# Antibody variants against a Rhizobium DUF982 domain-containing protein

Target sequence: MAQWWSKPVIVETRKTGDRLVISNSERAAEYMLSEWPTLEDGQAYKAAQKALQQSHDGKLEAEKAREAFLAALAEGEVFVFDE

Starting Fv, with heavy (HC) and light (LC) chains each numbered sequentially: VH: EVQLVESGGGLVQPGGSLRLSCAASGFTISDNQMNWVRQAPGKGLEWVGEILQNVISVTTHYAESVKGRFTISRDDSKNSLYLQMNSLKTEDTAVYYCARLHKVYSGGRSTGFINIPWGQGTTVTVSS VL: DIVMTQTPLSLSVTPGQPASISCKSSQSVVSEAGYTRLNWVLQKPGQSPQRLIYEASNRDSGVPDRFSGSGSGTDFTLKISRVEAEDVGVYYCMQGLRLYTFGQGTKLEIK

The predicted pose of the binder on its target:
Amino acid sequence: MAQWWSKPVIVETRKTGDRLVISNSERAAEYMLSEWPTLEDGQAYKAAQKALQQSHDGKLEAEKAREAFLAALAEGEVFVFDE
Amino acid sequence: EVQLVESGGGLVQPGGSLRLSCAASGFTISDNQMNWVRQAPGKGLEWVGEILQNVISVTTHYAESVKGRFTISRDDSKNSLYLQMNSLKTEDTAVYYCARLHKVYSGGRSTGFINIPWGQGTTVTVSS
Amino acid sequence: DIVMTQTPLSLSVTPGQPASISCKSSQSVVSEAGYTRLNWVLQKPGQSPQRLIYEASNRDSGVPDRFSGSGSGTDFTLKISRVEAEDVGVYYCMQGLRLYTFGQGTKLEIK
């Protein structure tokens, strides 16, 4: 079941001026599968995958999964907009 | 060594069924997007379907030409991908490949995944 | 479905001369994150297909620099600056944005 976040995660795209909004655990997992811009072997990347799964299973708060996802983005050097 | 090996092809009559297998080595199928692609004799490549897995869900999609007749599945304990083909037609005659058509990253910050070679394919012949 | 249209469907080229293959998609193949989901695949005679170019313009490891891909949105081109005998085969463009589809293929032959 999708776990919606109270604050979206807004990431840069390859198009100037475009932003991609990620608001829940399912969209985050899809992004990590399909759009991830770097290698999938980092510690924060793997921790985010586990946190998203745990949040989906009801074993972790949605905001903790969001924090883990942000850490993976930072590890991957993906720019995140404030909002 | 990264490798995909297809098997299970053969001769079958129209209306029959056949199950293809694809064994992966050197990487784990369950962490990846996997595809079936076919090539009829003397023809081009045609995508058959995909299985997408992330840590939350597993989803399958199919080409219209096979939807409702073909089913993709996997067995994580055997690191294998399967294609169940039912209600076969003569136009399903082809070499069937399993493949990782994985999206690679672009831009200066990414080194991307190593390209996984296609297997040798397995031949399915549907004929009276 | 996104339809991929290649032209020409066949090329006969003198060794050392350039070759160019066009691929047009029926709609944009750019992802939400802005990646161009356009690949070029080569199938040499008697072999399985192998990816040559990913993301429209990036060569896979081991692909000679005489191969180049370009284009954006819906119009893409694969160029071979100097065709060699080993380049014989069928070239396919493939979109990976929505339910993968291949172009018809372009058969490259040596005169």
């Amino acid at each position: 079941m999708a776990q919606w976040w109270s604050k979206p995660v807004i990431v840069e795209t390859r198009k100037t001026g475009d932003r991609l909004v990620i608001s829940n655990s399912e969209r985050a997992a899809e992004y990590m599968l399909s759009e991830w811009p770097t290698l999938e072997d980092g510690q924060a990347y793997k921790a985010a995958q586990k946190a998203l799964q745990q949040s989906h299973d009801g074993k972790l708060e949605a905001e903790k999964a969001r924090e883990a996802f942000l850490a993976a983005l930072a590890e991957g050097e993906v720019f995140v907009f404030d909002e | 060594e990264v490798q995909l090996v297809e098997s299970g092809g053969g001769l079958v009559q129209p209306g029959g069924s056949l199950r293809l297998s694809c064994a992966a080595s050197g990487f784990t199928i369950s962490d990846n997007q996997m595809n079936w692609v076919r090539q009829a004799p003397g023809k081009g490549l045609e995508w058959v379907g995909e299985i997408l897995q992330n840590v939350i869900s597993v989803t399958t999609h199919y080409a219209e030409s096979v939807k409702g007749r073909f089913t993709i599945s996997r067995d994580d304990s055997k690191n294998s991908l399967y294609l169940q083909m039912n209600s076969l037609k003569t136009e399903d005659t082809a070499v069937y490949y399993c493949a990782r058509l994985h999206k690679v990253y672009s831009g200066g910050r990414s080194t991307g995944f190593i390209n996984i070679p296609w297997g040798q394919g397995t031949t399915v012949t549907v004929s009276s | 479905d996104i339809v991929m249209t290649q032209t020409p469907l066949s090329l006969s080229v003198t060794p050392g001369q350039p070759a160019s293959i066009s691929c047009k998609s029926s709609q944009s193949v750019v992802s939400e994150a802005g990646y161009t989901r356009l690949n070029w695949v080569l199938q040499k005679p008697g072999q399985s297909p192998q990816r040559l170019i990913y993301e429209a313009s990036n060569r896979d490891s081991g692909v000679p620099d005489r191969f180049s891909g370009s284009g954006s949105g819906t119009d893409f081109t694969l160029k071979i600056s100097r065709v060699e005998a080993e380049d014989v085969g069928v070239y396919y463009c493939m979109q990976g944005l929505r339910l993968y589809t291949f172009g018809q293929g372009t058969k490259l032959e040596i005169k």

All structures and effects below came from computed predictions of the interface, not from measurements.

## Variant 1: threonine in place of HC Val55

This CDR-H2 swap was predicted to be harmful. Threonine added a hydroxyl at nearly constant size, but neither design was placed reliably on the target, so contacts offered no explanation.

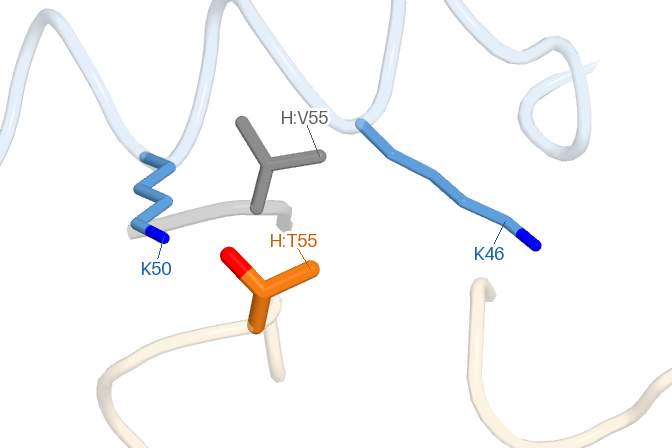
Threonine (orange) in place of HC Val55 (gray, overlaid on the new pose), with target Lys46 and Lys50 (blue). In every panel, a dashed line is a polar contact in that particular model; only those that persist from model to model count as bonds in the text.

## Variant 2: phenylalanine in place of HC Tyr105, arginine in place of HC Ser110

The two CDR-H3 swaps were predicted to be harmless but brought no gain. HC Phe105 grazed target Arg14, and HC Arg110 lay against target Leu39. The starting design remained the incumbent, the best so far.

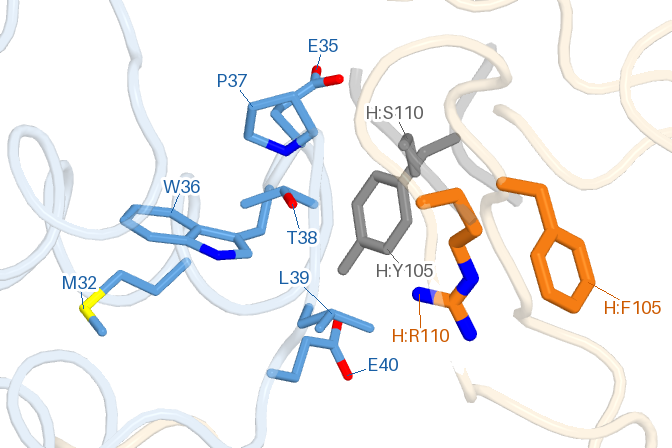
The swaps to HC Phe105 and Arg110, with target Met32 and Glu35 through Glu40.

## Variant 3: serine in place of LC Ala33, lysine in place of LC Tyr35

This variant was predicted to bind worse. CDR-L1 gained a positive charge and lost an aromatic ring, but the pose was too uncertain to show which change mattered.

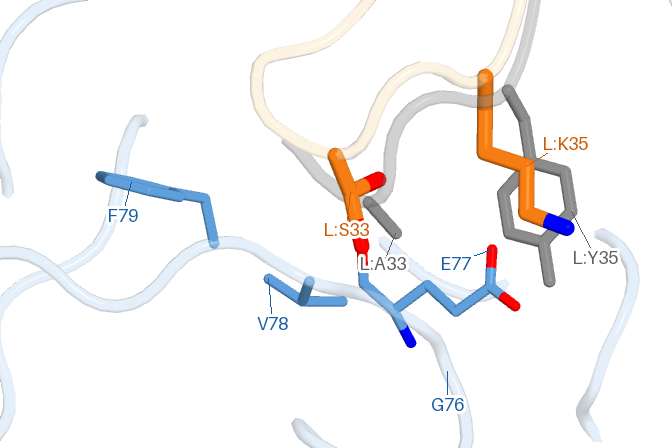
The swaps to LC Ser33 and Lys35, with the old binder overlaid and target Gly76 through Phe79.

## Variant 4: tryptophan in place of HC Ser110, histidine in place of LC Ser31

Together these swaps were predicted to be damaging. Rings replaced small serines in CDR-H3 and CDR-L1, with no dependable pose from which to interpret the loss.

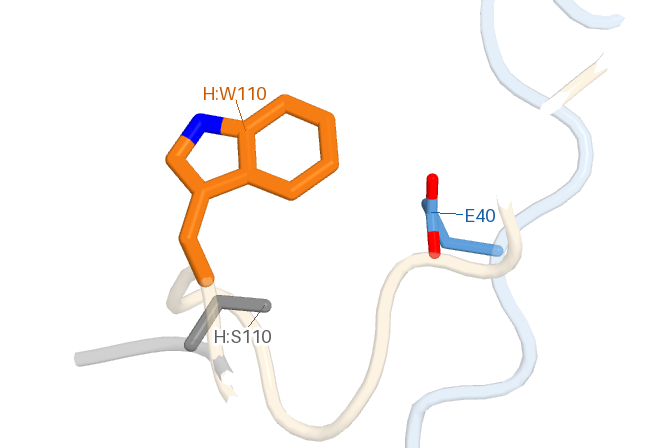
The swap to HC Trp110, with the old binder overlaid and target Glu40.

## Variant 5: arginine in place of HC Ser57, aspartate in place of HC Ile116

This variant was predicted to bind far better and became the incumbent. A defined pose emerged, in which HC Arg57 of CDR-H2 formed a salt bridge with Glu26 on a target helix. HC Asp116 made no consistent target contact, though it may have influenced the shape of CDR-H3. Neither swap was tested alone, so the gain belonged to the pair.

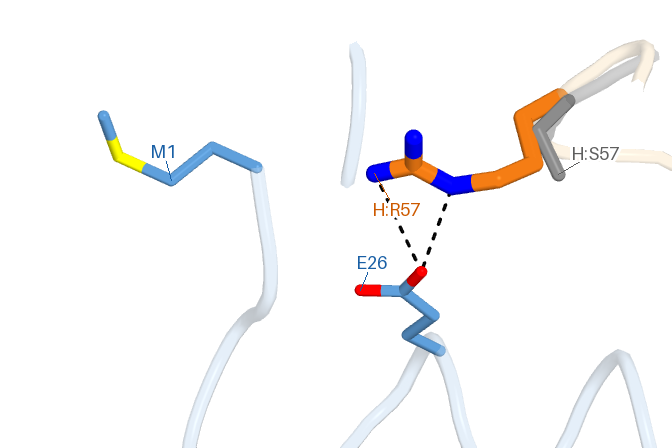
The swap to HC Arg57, with target Met1 and Glu26.

## Variant 6: valine in place of HC Leu52, alanine in place of HC Arg57

These CDR-H2 swaps were predicted to be tolerated, and the incumbent stayed. Valine brushed target Leu33 as leucine had. Alanine gave up the salt bridge to target Glu26, and HC Asn54 lost its packing against target Ala29. The bridge therefore seemed dispensable, cautioning against crediting it with the previous gain.

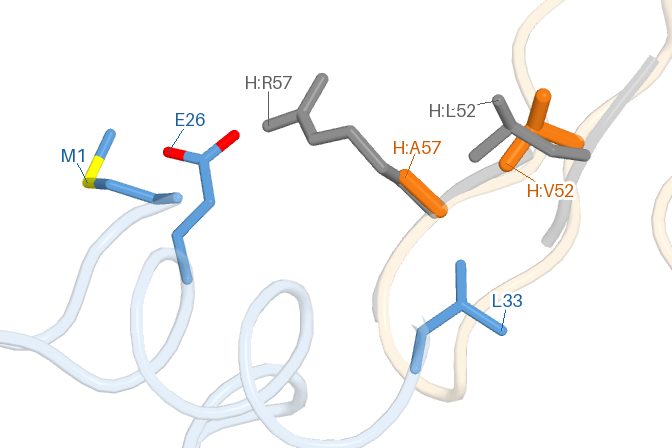
The swaps to HC Val52 and Ala57, with target Met1, Glu26 and Leu33.

## Variant 7: valine in place of LC Ala33

The larger CDR-L1 side chain was predicted to be harmful. Valine kept alanine's backbone hydrogen bond with target Arg14 and its packing on Glu35, and also reached Thr13. Elsewhere, HC Leu52 settled against target Leu33 and HC Arg109 bonded to the target Glu77 backbone. These added contacts did not explain the loss; a branched residue may have suited the loop poorly.

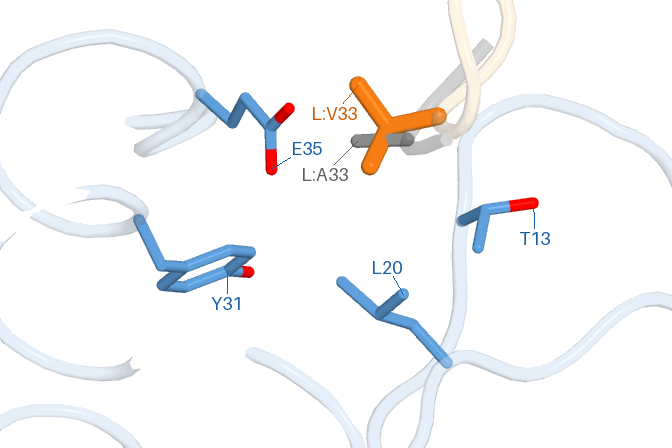
The swap to LC Val33, with target Thr13, Leu20, Tyr31 and Glu35.

## Variant 8: arginine in place of LC Glu55

This CDR-L2 charge reversal was predicted to be neutral and was not kept. The salt bridge with target Arg14 disappeared, as did the packing of LC Tyr35 on target Glu35. New contacts may have compensated: HC Ile56 met target Glu26, and HC Arg109 formed a salt bridge with target Glu77.

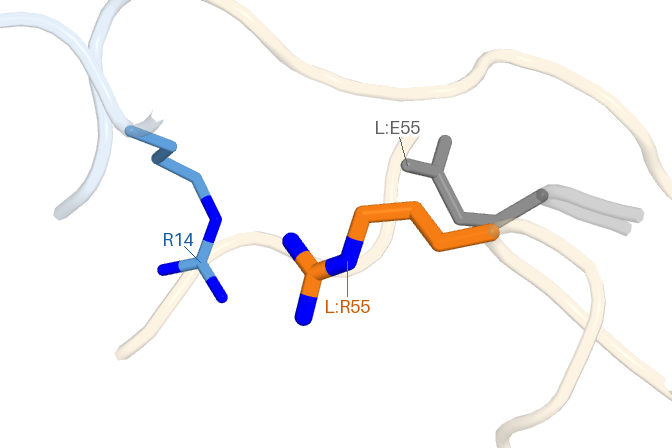
The swap to LC Arg55, with target Arg14.

## Variant 9: histidine in place of HC Arg109, asparagine in place of LC Ala33

The combination was predicted to bind worse. In CDR-H3, arginine had rested on target Thr38, whereas the shorter histidine only skimmed Pro37 and Thr38. LC Asn33 retained alanine's contacts and added a hydrogen bond to the target Glu35 backbone. Either lost reach at HC 109 or extra bulk at LC 33, as with valine, could have been responsible.

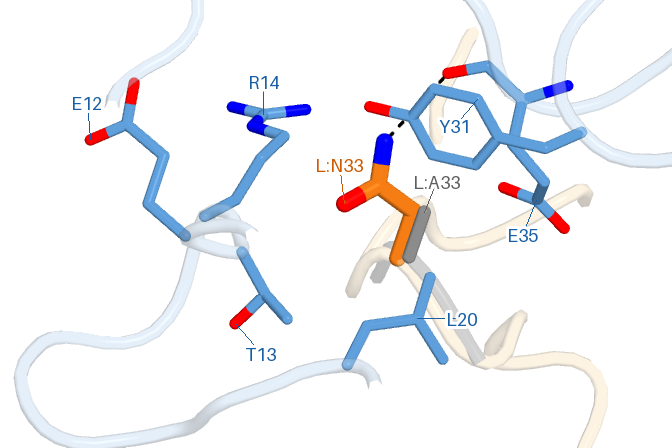
The swap to LC Asn33, with target Thr13, Arg14, Tyr31 and Glu35.

## Variant 10: proline in place of HC Val55

Proline was predicted to be helpful and joined the incumbent. It touched Gln49, on a target helix, more lightly than valine had, while HC Arg109 gained a hydrogen bond to the target Glu77 backbone. Because proline restricts backbone rotation, it may have steadied CDR-H2 in a way that valine and threonine could not.

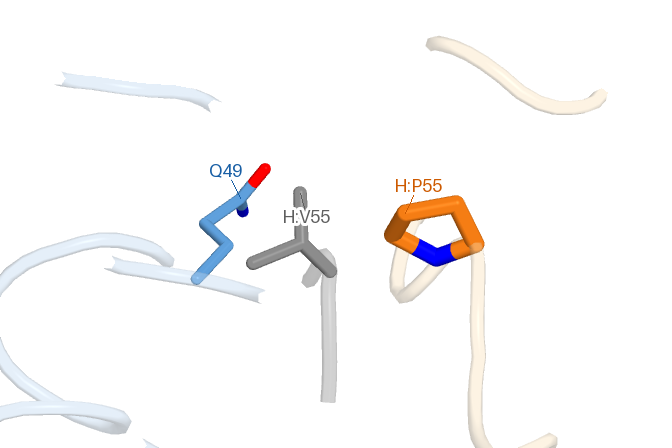
The swap to HC Pro55, with the old binder overlaid and target Gln49.

## Variant 11: arginine in place of HC Ile56, phenylalanine in place of HC Tyr105

This pair was predicted to be severely damaging, and the pose became unreliable. Previously, HC Ile56 had made no consistent contact and HC Tyr105 had packed against target Thr38 and Leu39. Phenylalanine had been tolerated in variant 2, so suspicion fell on the long, charged arginine in CDR-H2, although the backgrounds differed.

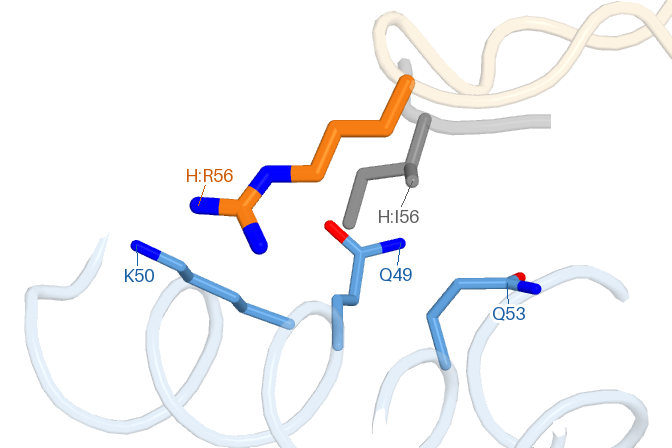
The swap to HC Arg56, overlaid on the earlier pose with target Gln49, Lys50 and Gln53.

## Variant 12: glycine in place of HC Tyr105, threonine in place of HC Ser110

These CDR-H3 swaps were predicted to be advantageous, and both were carried forward. Glycine surrendered tyrosine's packing, leaving a faint contact with target Leu39. HC Thr110 kept serine's backbone hydrogen bond and packing with target Pro37. It also bonded to the backbone of target Trp36 and Thr38, and through its own backbone to target Arg14.

HC Lys103 exchanged its contacts with target Trp36 and Glu40, including a salt bridge, for a bond to the Thr38 backbone and packing on Leu39. HC Arg109 gained a bond to the target Gly76 backbone. CDR-H3 apparently fitted the target loop more closely, though the contributions of the two swaps were not separated.

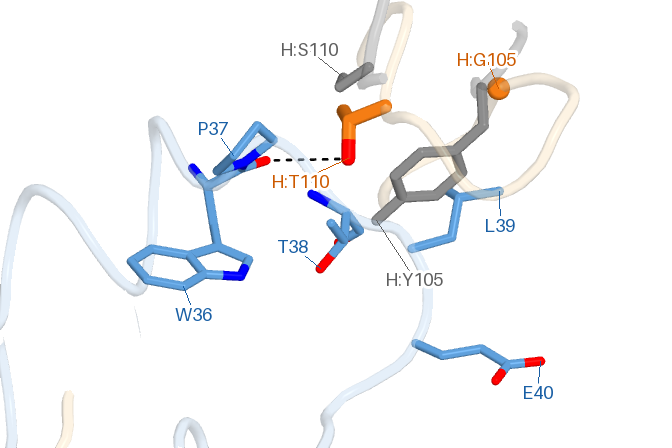
The swaps to HC Gly105 and Thr110, with target Trp36 through Glu40.

## Variant 13: serine in place of both HC Arg57 and HC Arg109

This variant was predicted to bind far worse. HC Ser57 lost the packing and salt bridge with target Glu26. HC Ser109 merely grazed target Pro37 and Leu39, where arginine had bonded to the Pro37 and Gly76 backbones. HC Asn54 and Pro55 also lost packing on the target helix, although LC Ala33 gained a bond to target Glu35. Given the tolerance of alanine at HC 57, losing HC Arg109 seemed the likelier cause.

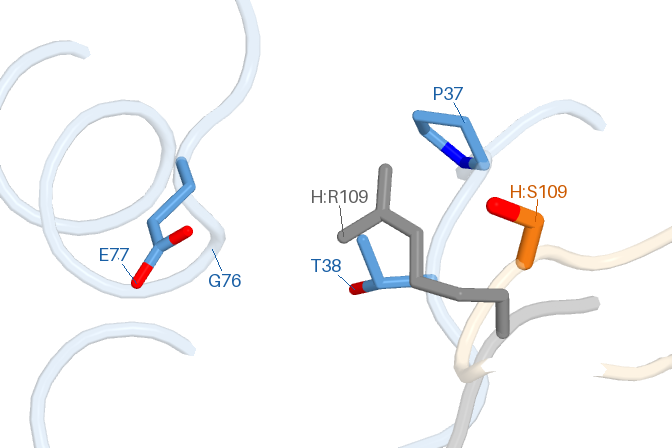
The swap to HC Ser109, with target Pro37, Thr38, Gly76 and Glu77.

## Variant 14: isoleucine in place of HC Arg109, leucine in place of HC Thr110

The two hydrophobic swaps were predicted to be very harmful, leaving no trustworthy pose. Neither side chain could supply the hydrogen bonds that arginine and threonine had made to the target backbone at Trp36 through Thr38 and at Gly76. That loss plausibly unseated CDR-H3.

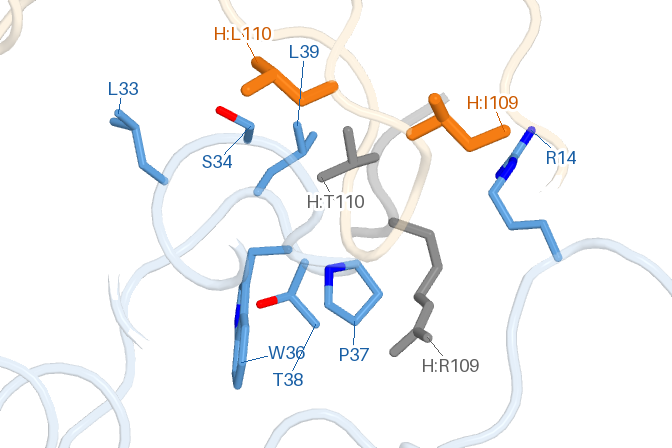
The swaps to HC Ile109 and Leu110, overlaid on the earlier pose with target Arg14 and Trp36 through Leu39.

## Variant 15: phenylalanine in place of HC Leu52, leucine in place of HC Phe113

This exchange was predicted to be strongly damaging. HC Phe52 still packed against target Leu33, but HC Leu113 in CDR-H3 lost the ring's contact with target Ser34. HC Lys103 slipped off target Leu39, and LC Glu32 and Gly34 lost backbone bonds to target Glu35 and Arg14, respectively. LC Arg37 gained a bond to the target Ser34 backbone. Redistributing bulk along this helix may have shifted both chains.

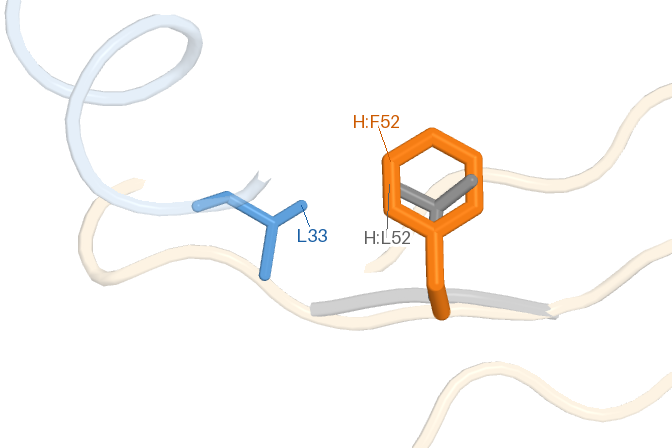
The swap to HC Phe52, with target Leu33.

## Variant 16: valine in place of HC Pro55

Returning to valine was predicted to be harmful. Proline in the incumbent packed against target Ala29 and Gln49, whereas valine met only Gln49, and LC Glu32 lost its backbone bond to target Glu35. This single swap supported the preference for proline in a second background.

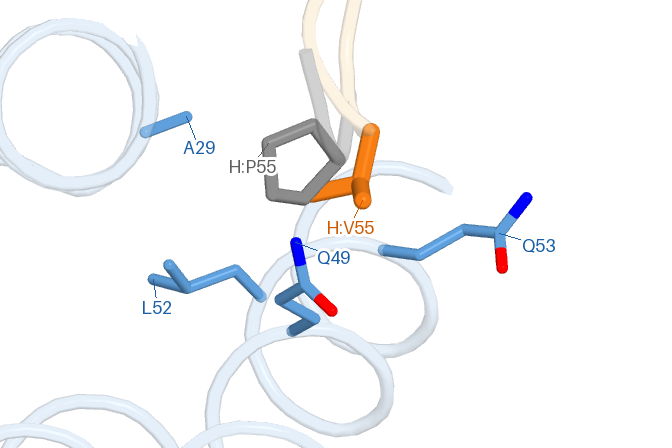
The swap to HC Val55, with target Ala29, Gln49, Leu52 and Gln53.

## The resulting design

Variant 12 was the best overall, carrying HC Pro55, Arg57, Gly105, Thr110 and Asp116 with an unchanged LC. It was predicted to bind far better than the start, with moderate confidence in the modelled interface.

Final sequence: VH: EVQLVESGGGLVQPGGSLRLSCAASGFTISDNQMNWVRQAPGKGLEWVGEILQNPIRVTTHYAESVKGRFTISRDDSKNSLYLQMNSLKTEDTAVYYCARLHKVGSGGRTTGFINDPWGQGTTVTVSS VL: DIVMTQTPLSLSVTPGQPASISCKSSQSVVSEAGYTRLNWVLQKPGQSPQRLIYEASNRDSGVPDRFSGSGSGTDFTLKISRVEAEDVGVYYCMQGLRLYTFGQGTKLEIK

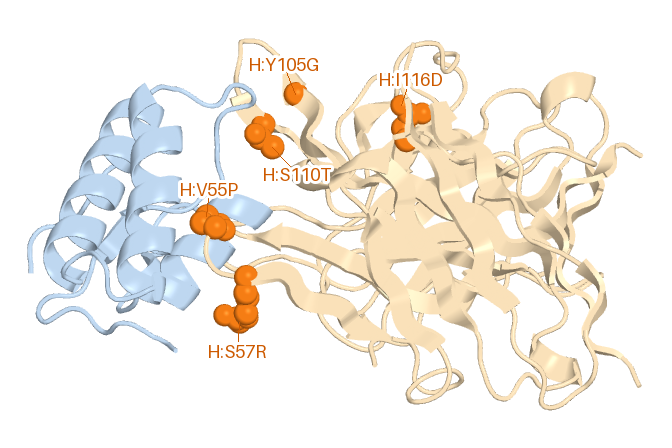
The whole complex, with the target pale blue, the binder pale orange and side chains that differ from the start as orange spheres.

## What this target wanted from a binder

The predictions favored a CDR-H3 that hydrogen-bonded to the target's backbone from Trp36 to Leu39. That meant long donors at HC Lys103 and Arg109 and a small hydroxyl-bearing residue at HC Thr110, accompanied by Gly105. On the target helices, they favored rigid HC Pro55 and the existing hydrophobic shapes of HC Leu52, Ile56 and Phe113. In CDR-L1, small LC Ala33 and aromatic Tyr35 met target Arg14 and Glu35.

HC Arg57 and Asp116 were favored as a pair, yet the salt bridges to target Glu26 and Arg14 each appeared replaceable. The predictions argued against enlarging LC 33 or using valine or threonine at HC 55. On the evidence of paired swaps only, they also disfavored shortening HC Arg109, making HC 109 and 110 hydrophobic, placing arginine at HC 56, and moving the aromatic ring from HC 113 to HC 52.